The target is a nuclear transport factor 2 family protein from Priestia megaterium.

Target sequence: MNYLPLSIGGFFQFANDNNYKNFMGVFTKDAYVFDEKKKIKGIEAIEKWSENAIFNPNVKFKIKNYTEQGDRITVTVEVDGDFDKTDLPSPLLIDHRFKLRSGKIEELICSETKHITS

Starting nanobody, numbered sequentially along the chain: QVQLVESGGGLVQAGGSLRLSCAASGATSSLFNMTWFRQAPGKEREFVAAVGLRRPETTYLPSVKGRFTISRDNAKNTVYLQMSSLKPEDTAVYYCGGFSFSLSSGGDIKTYWGQGTQVTVSS

The predicted pose of the binder on its target:
Amino acid sequence: MNYLPLSIGGFFQFANDNNYKNFMGVFTKDAYVFDEKKKIKGIEAIEKWSENAIFNPNVKFKIKNYTEQGDRITVTVEVDGDFDKTDLPSPLLIDHRFKLRSGKIEELICSETKHITS
Amino acid sequence: QVQLVESGGGLVQAGGSLRLSCAASGATSSLFNMTWFRQAPGKEREFVAAVGLRRPETTYLPSVKGRFTISRDNAKNTVYLQMSSLKPEDTAVYYCGGFSFSLSSGGDIKTYWGQGTQVTVSS
């Protein structure tokens, strides 16, 4: 499948481009993010989450795979940036599982991708 | 890689219409969307509209919704921005953007920009 919805593509593109303004436009007002076993709900909390998790550490994504299962799209990305990589896999792979409403991200669940040993 | 070429800009009176074109060439099969941005003097580049390349999905800046229509011709690898009911505040250089990634080339996300086309709306 060579298709990503515009909001999902925008999530990664605007993050990589440090486009803070347009990045926040990909979410619904009532969206939530589940990251590191924490639930981050609403636009204000997500904006703070994105500053801490993406923009301040200068995170850059590479898209390694994506799949659609039911009403969800999972994008597997390689993640690099200015953060402590001690005890992390190399490369660090994170699954981003998206659910959309009306073309915007309603739910994002982040989880570490399990590797099959290279 | 991908080259983007805009055309169709010009001078038009308020209330008028213009159609911008963005022709894509090169390695276009990895593009997942094409976008229009605009930049007025002394202002930041502003998102205007985007269209998905596999499905007829579009998004718009709220201030242009209902006045501008983005569309594509996949056979020509060309995206259009039909602008109507133009206002002086629409005056800007309009840029075509393309976003791509390639799974076989490490998954790098790449942004491509055209050189821009001037749109001037006089009162």

All structures and binding effects here are computed, and only experiments could confirm them.

Trial 1. What does T111K, in the binder's CDR3, do to the starting design?

Result: Predicted affinity is lower. The binder's Thr111 hydrogen-bonds to Asp17 on a target helix, while lysine rests against that aspartate and forms a salt bridge. The charges match, but the cost of ordering a long, flexible side chain may outweigh the gain.

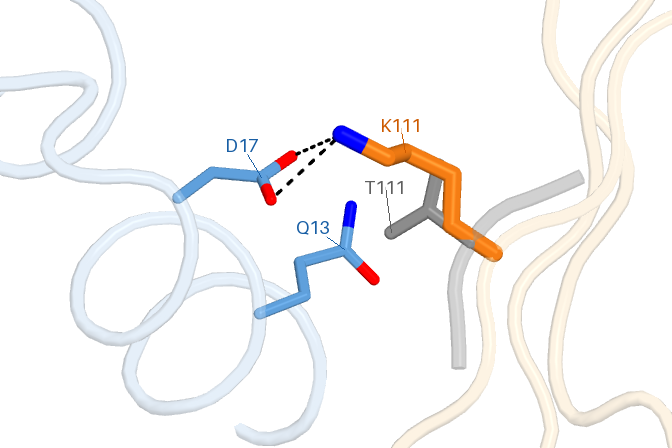
T111K beside the target's Gln13 and Asp17, with the old side chain gray, the new one orange and target residues blue. These views use one predicted model apiece and draw its polar contacts as dashes; the text follows the consensus of the predictions, so the two can differ.

Trial 2. How does the starting design respond to A50P/R54P/R55S in CDR2 together with I109R in CDR3?

Result: It ranks far lower, with no reliable bound structure. The original Ala50 touches the target's Leu6, the two arginines lie against its Asn2 and Tyr3, and Ile109 meets its Phe12 and Ile63. Prolines could distort CDR2, and arginine seems ill suited to a hydrophobic patch, but these effects cannot be separated.

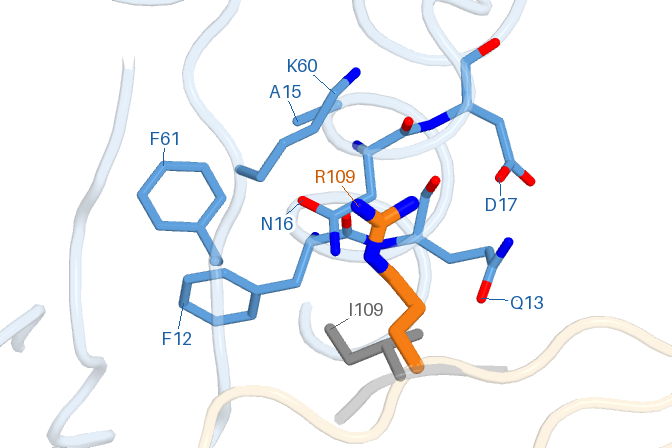
I109R near the target's Phe12, Gln13 and Phe61, with the variant overlaid on the earlier pose.

Trial 3. What happens with the aromatic edit T111Y?

Result: It is predicted to weaken binding greatly, and the nanobody's placement becomes uncertain. Tyrosine keeps a hydroxyl but holds it much farther from the backbone than threonine does, perhaps too far to preserve the hydrogen bond to the target's Asp17.

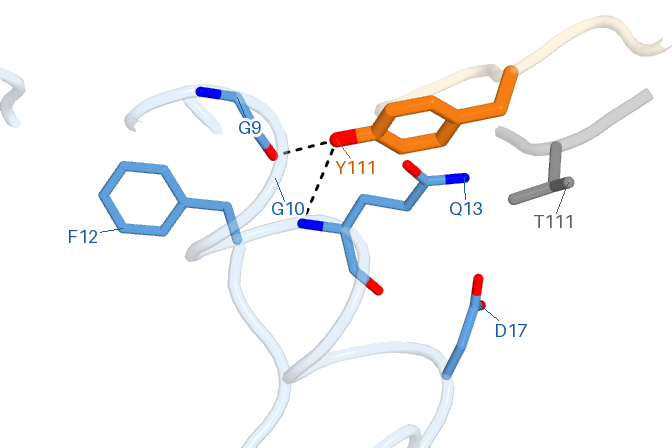
T111Y with the target's Phe12, Gln13 and Asp17.

Trial 4. And what about T111R?

Result: This variant is far inferior by the score and yields no dependable complex. Arginine could in principle pair with the target's Asp17. Yet lysine, tyrosine and arginine all trail threonine, suggesting that compactness matters more here than complementary charge.

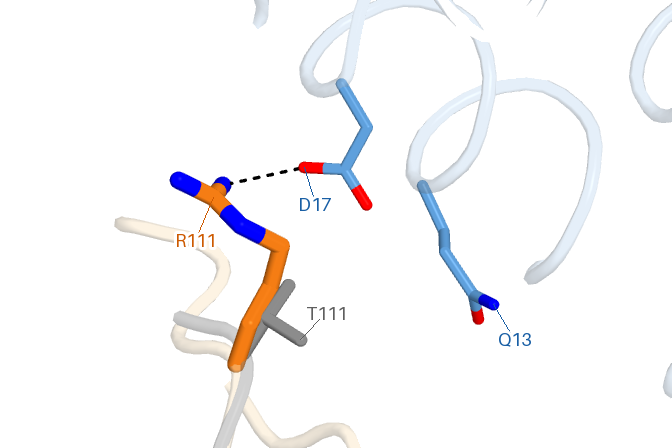
T111R next to the target's Gln13 and Asp17.

Trial 5. How does E57T/F101Q/L103V/G107F, spanning CDR2 and CDR3, compare with the start?

Result: Predicted affinity is much lower, and the binding mode is unresolved. In the starting binder, Glu57 hydrogen-bonds to the target's Tyr3 and Leu6 backbone. Phe101 and Leu103 cover the target's Ile63, and Gly107 pairs with that strand residue backbone to backbone. Shortening two side chains, making one polar and replacing glycine with a ring could disturb both sites.

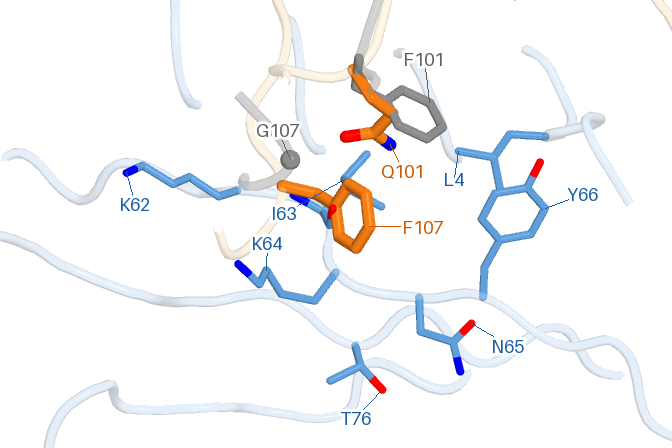
F101Q and G107F near the target's Leu4, Ile63 and Tyr66, with the variant superimposed on the earlier pose.

Trial 6. What is the effect of adding a hydroxyl with F101Y?

Result: The ranking is essentially unchanged, so the starting design stays. Tyrosine keeps phenylalanine's contacts with the target's Leu4, Ile63 and Tyr66 and adds a hydrogen bond to the Leu4 backbone. The binder's Arg55 gains contact with the target's Pro5, but its Glu57 loses the bond to Tyr3. These shifts may cancel.

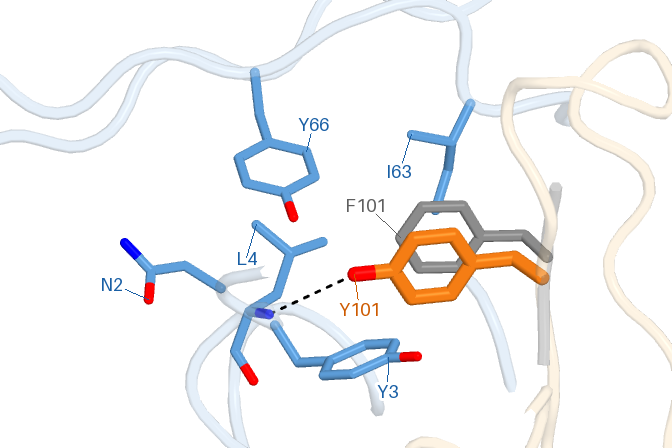
F101Y among the target's Leu4, Ile63 and Tyr66.

Trial 7. Where does F32W/V51T/F101P/G106E, touching all three CDRs, rank?

Result: It falls far below the start, without a trustworthy model of the complex. Beforehand, the binder's Phe32 rests on the target's Gly9, Val51 only grazes Leu6, and the Gly106 backbone hydrogen-bonds to Lys64. Proline at 101 removes the ring covering the target's Ile63 and Tyr66 and may bend CDR3, though any of the edits could contribute.

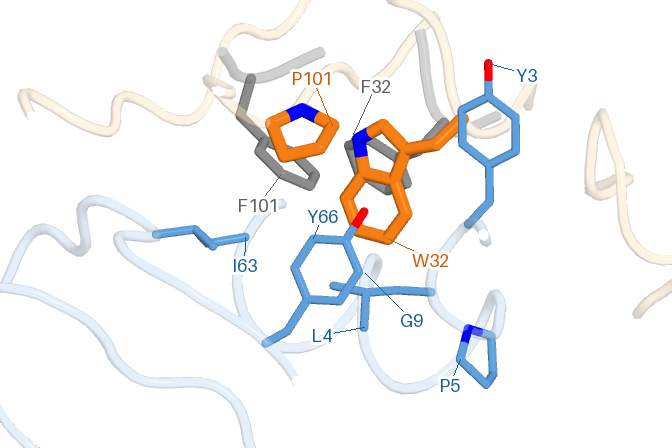
F32W and F101P with the target's Leu4, Gly9, Ile63 and Tyr66.

Trial 8. What follows from V51I/R55D/T59V/F101H?

Result: The set is expected to reduce affinity sharply, and no clear pose emerges. The binder's Val51 and Thr59 hardly reach the target's Leu6, whereas Arg55 lies against Tyr3 and Phe101 against Leu4, Ile63 and Tyr66. A short acid at 55 and a more polar ring at 101 might weaken those contacts, but neither is tested alone.

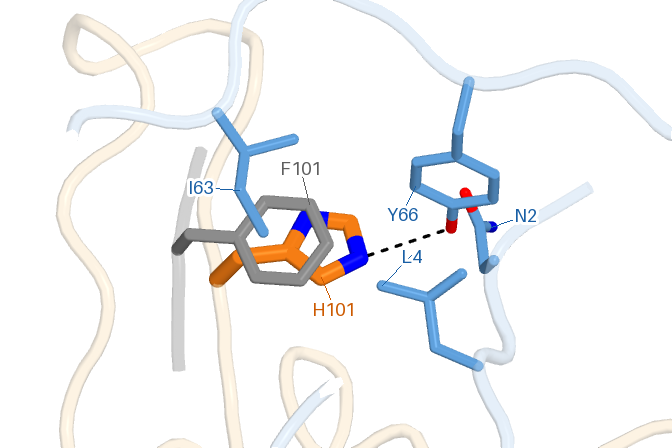
F101H near the target's Leu4, Ile63 and Tyr66.

Trial 9. What does G52S do in CDR2?

Result: Predicted affinity is much higher, making this the best design so far. Glycine scarcely touches the target's Leu6, while serine sits against it. The binder's framework Arg45 gains a backbone hydrogen bond to the target's Asn22, and Thr111 settles against Asp17, although Phe32 leaves Gly9. Serine may steady the loop, since one small contact hardly explains so large a gain.

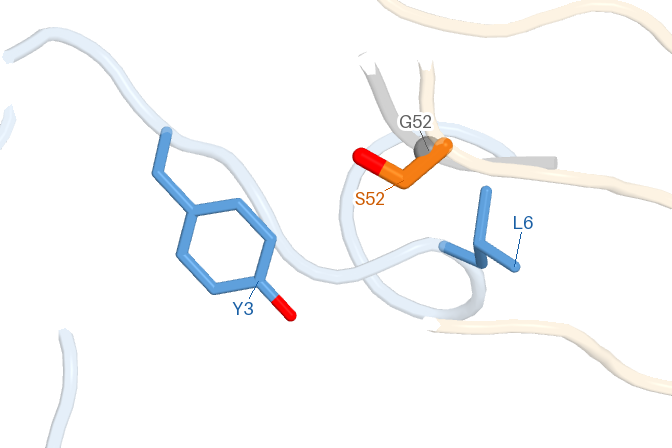
G52S beside the target's Tyr3 and Leu6.

Trial 10. With Ser52 in place, how does N33Y in CDR1 fare?

Result: It is predicted to strengthen binding and is carried forward. Asparagine contacts only the target's Leu6. Tyrosine lies across Leu6 and Gly9 and hydrogen-bonds to Gln13 and the backbone of Gly9 and Gly10. These target glycines leave the helix backbone exposed, which plausibly suits a flat ring with a polar tip. The gain comes despite the binder's Phe99 leaving Gly9, Phe101 leaving Leu4 and Thr111 losing its bond to Asp17.

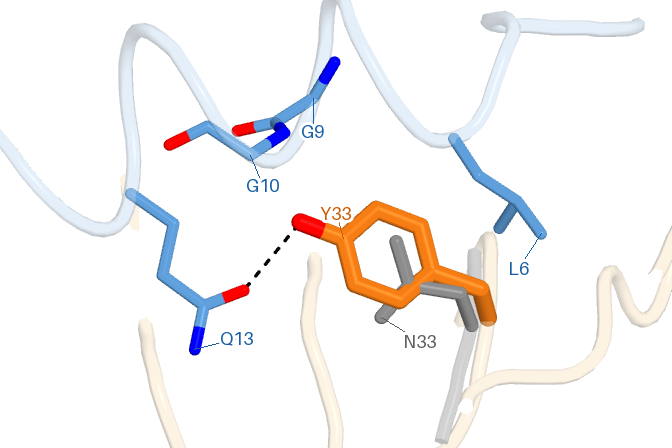
N33Y with the target's Leu6, Gly9, Gly10 and Gln13.

Trial 11. How does R54K/T58H/G107N/T111N compare with the best design so far?

Result: It ranks much lower and cannot be placed reliably on the target. Before the edits, the binder's Thr58 and Thr111 make only marginal contact. Arg54, however, hydrogen-bonds to the target's Asn2 backbone and touches Tyr3, while Gly107 pairs with the Ile63 backbone. Disturbing those two seems the likelier cause, though all four change together.

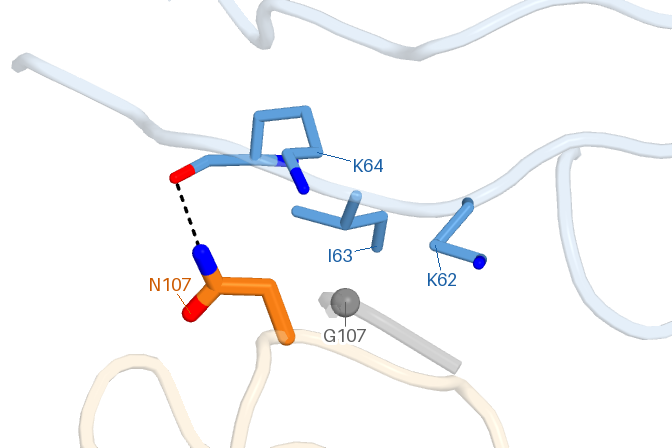
G107N alongside the target's Lys62, Ile63 and Lys64.

Trial 12. What comes of F32Q/T58V/F101L/D108E?

Result: The combination is superior by the score and becomes the best design so far. Binder positions 32 and 58 remain peripheral. Leu101 contacts the target's Ile63 and Tyr66, where phenylalanine by now reaches only Ile63. The longer Glu108 keeps aspartate's salt bridge to the target's Lys62 and also lies against that lysine.

Elsewhere, the binder's Tyr33 adds contact with the target's Gln13, Ile109 trades Phe61 for Phe12 and Asn16, and Leu103 leaves Lys64. A closer fit along the target strand is plausible, but no single edit can take the credit.

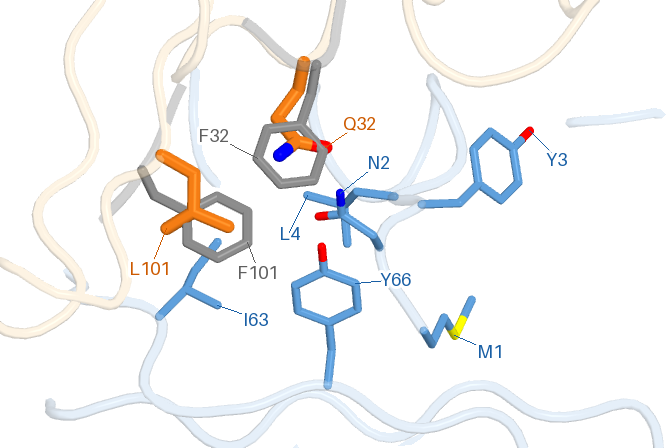
F101L and F32Q with the target's Tyr3, Leu4, Ile63 and Tyr66.

Trial 13. What happens when position 52 changes again, with S52P?

Result: Predicted affinity drops steeply, so serine stays. Proline presses on the target's Leu6, which serine now only brushes, and the binder's Gln32 and Arg55 gain hydrogen bonds to the target backbone at Leu4 and Tyr3. However, framework Arg45 and Phe47 lose their hold on the target's Asn22. Proline may reshape CDR2 and tilt the nanobody; touching Leu6 is evidently not enough.

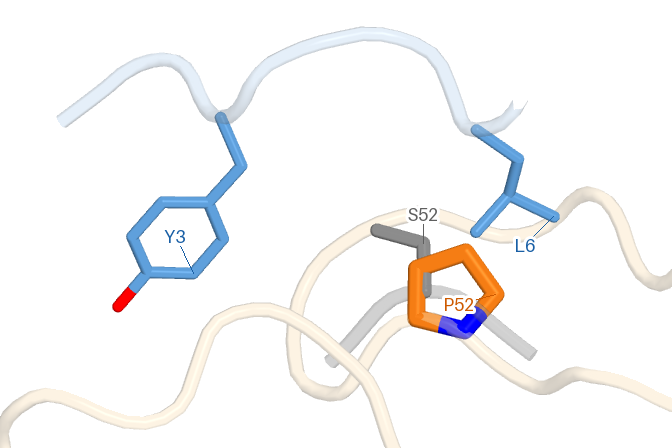
S52P next to the target's Tyr3 and Leu6.

Trial 14. What does removing a methyl group with T59S do?

Result: The ranking is about level, and threonine is retained. The binder's Thr59 rests on the target's Leu6, while serine hardly reaches it. That contact appears to contribute little, perhaps because other binder residues already surround the leucine.

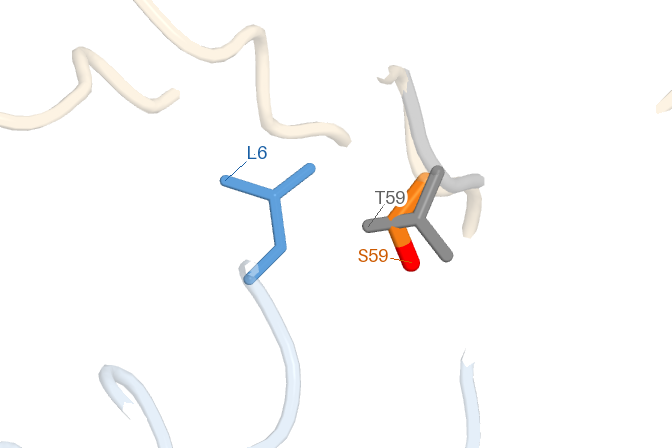
T59S beside the target's Leu6.

Trial 15. How does the best design so far respond to Y33M/R55H/V58F/G106H?

Result: These edits are expected to reduce affinity greatly. Met33 keeps contact with the target's Leu6 and Gly9 but loses all of tyrosine's hydrogen bonds, and His106 lacks glycine's backbone bond to Lys64. His55 still meets the target's Tyr3, and position 58 remains marginal. The binder's Ile109 also leaves Asn16, and Thr111 loses a restored bond to Asp17. The missing polar contacts probably matter, though their shares are unknown.

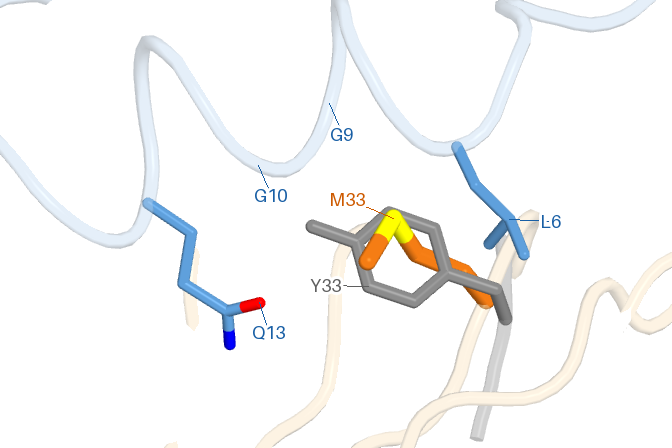
Y33M with the target's Leu6, Gly9, Gly10 and Gln13.

Trial 16. What is the outcome of R54G/R55K/E57R/G107A?

Result: The variant is far inferior by the score, with no credible bound arrangement. Glycine at 54 removes the side chain that hydrogen-bonds to the target's Asn2, and lysine replaces the arginine lying on Tyr3. Arginine at 57 cannot accept hydrogen bonds as glutamate does with the target's Tyr3 and Leu6. Alanine at 107 might also hinder pairing with its Ile63.

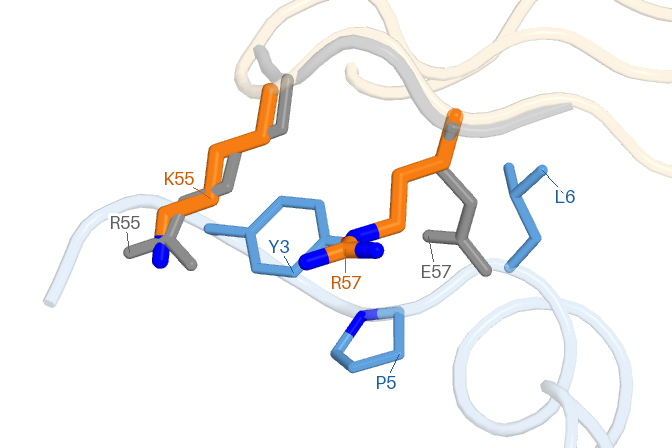
E57R and R55K near the target's Tyr3, Pro5 and Leu6, with the variant laid over the earlier pose.

Trial 17. Where does E57V/F99T/G106Q/I109T stand?

Result: It ranks far lower, and the modelled pose is unreliable. Valine cannot make Glu57's side-chain hydrogen bonds. The threonines offer less hydrophobic surface than the binder's Phe99, which covers the target's Gln13, and Ile109, which meets Phe12, Asn16 and Ile63. Glutamine replaces the glycine bonded to the target's Lys64. Several losses may be adding up.

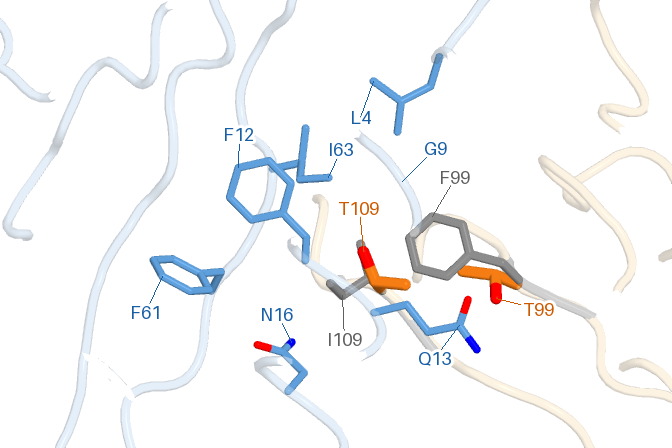
I109T and F99T near the target's Phe12, Gln13 and Ile63, with the variant placed on the earlier pose.

Trial 18. What does G107N do on its own?

Result: It is predicted to weaken binding severely. The binder's Gly107 pairs with the backbone of the target's Ile63, whereas asparagine only skims Ile63 and Lys64. The neighbouring Gly106 loses its bond to Lys64, Tyr33 loses packing against Gln13, and Ile109 leaves Asn16. The loop probably needs glycine's small size or backbone freedom to lie along this strand, which could also help explain trial 11.

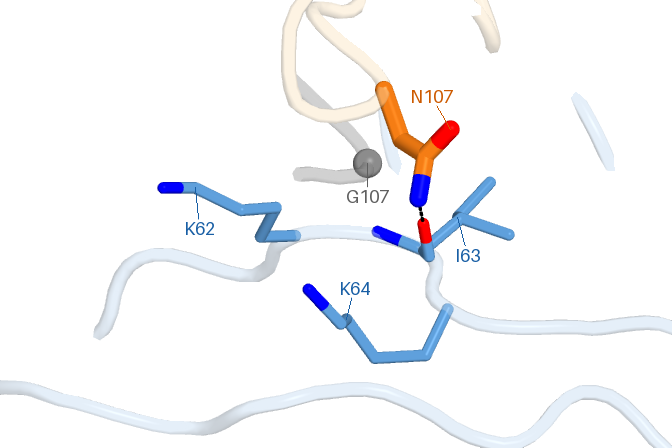
G107N beside the target's Lys62, Ile63 and Lys64.

The best design overall comes from trial 12. It carries F32Q/N33Y/G52S/T58V/F101L/D108E, ranks far above the start and has a confidently predicted interface.

Final sequence: QVQLVESGGGLVQAGGSLRLSCAASGATSSLQYMTWFRQAPGKEREFVAAVSLRRPEVTYLPSVKGRFTISRDNAKNTVYLQMSSLKPEDTAVYYCGGFSLSLSSGGEIKTYWGQGTQVTVSS

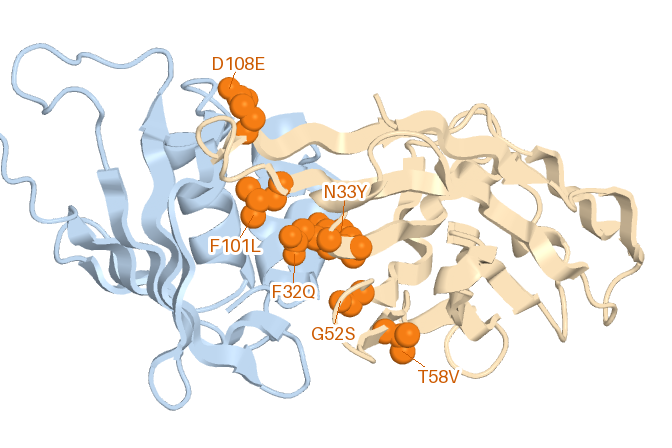
The final complex, with the target pale blue, the binder pale orange and side chains that differ from the start as orange spheres.

Against the target's helical surface, the predictions favor tyrosine at binder position 33, lying over Leu6 and Gly9 and hydrogen-bonding to the backbone and Gln13. They favor serine at 52 over glycine or proline, and compact threonine at 111 opposite Asp17. Framework Phe37 contacts the target's Phe14, while Arg45 and Phe47 hold its Asn22. The target's N-terminal stretch is met by Arg54, Arg55 and the hydrogen-bond acceptor Glu57, although these are only ever edited in groups.

Along the target strand, the preferred design places hydrophobic side chains at 101, 103 and 109 around Ile63, an acid at 108 opposite Lys62, and glycines at 106 and 107 for backbone hydrogen bonds. The clearest things to avoid, by these predictions, are proline at 52, long or bulky residues at 111, and replacing Gly107.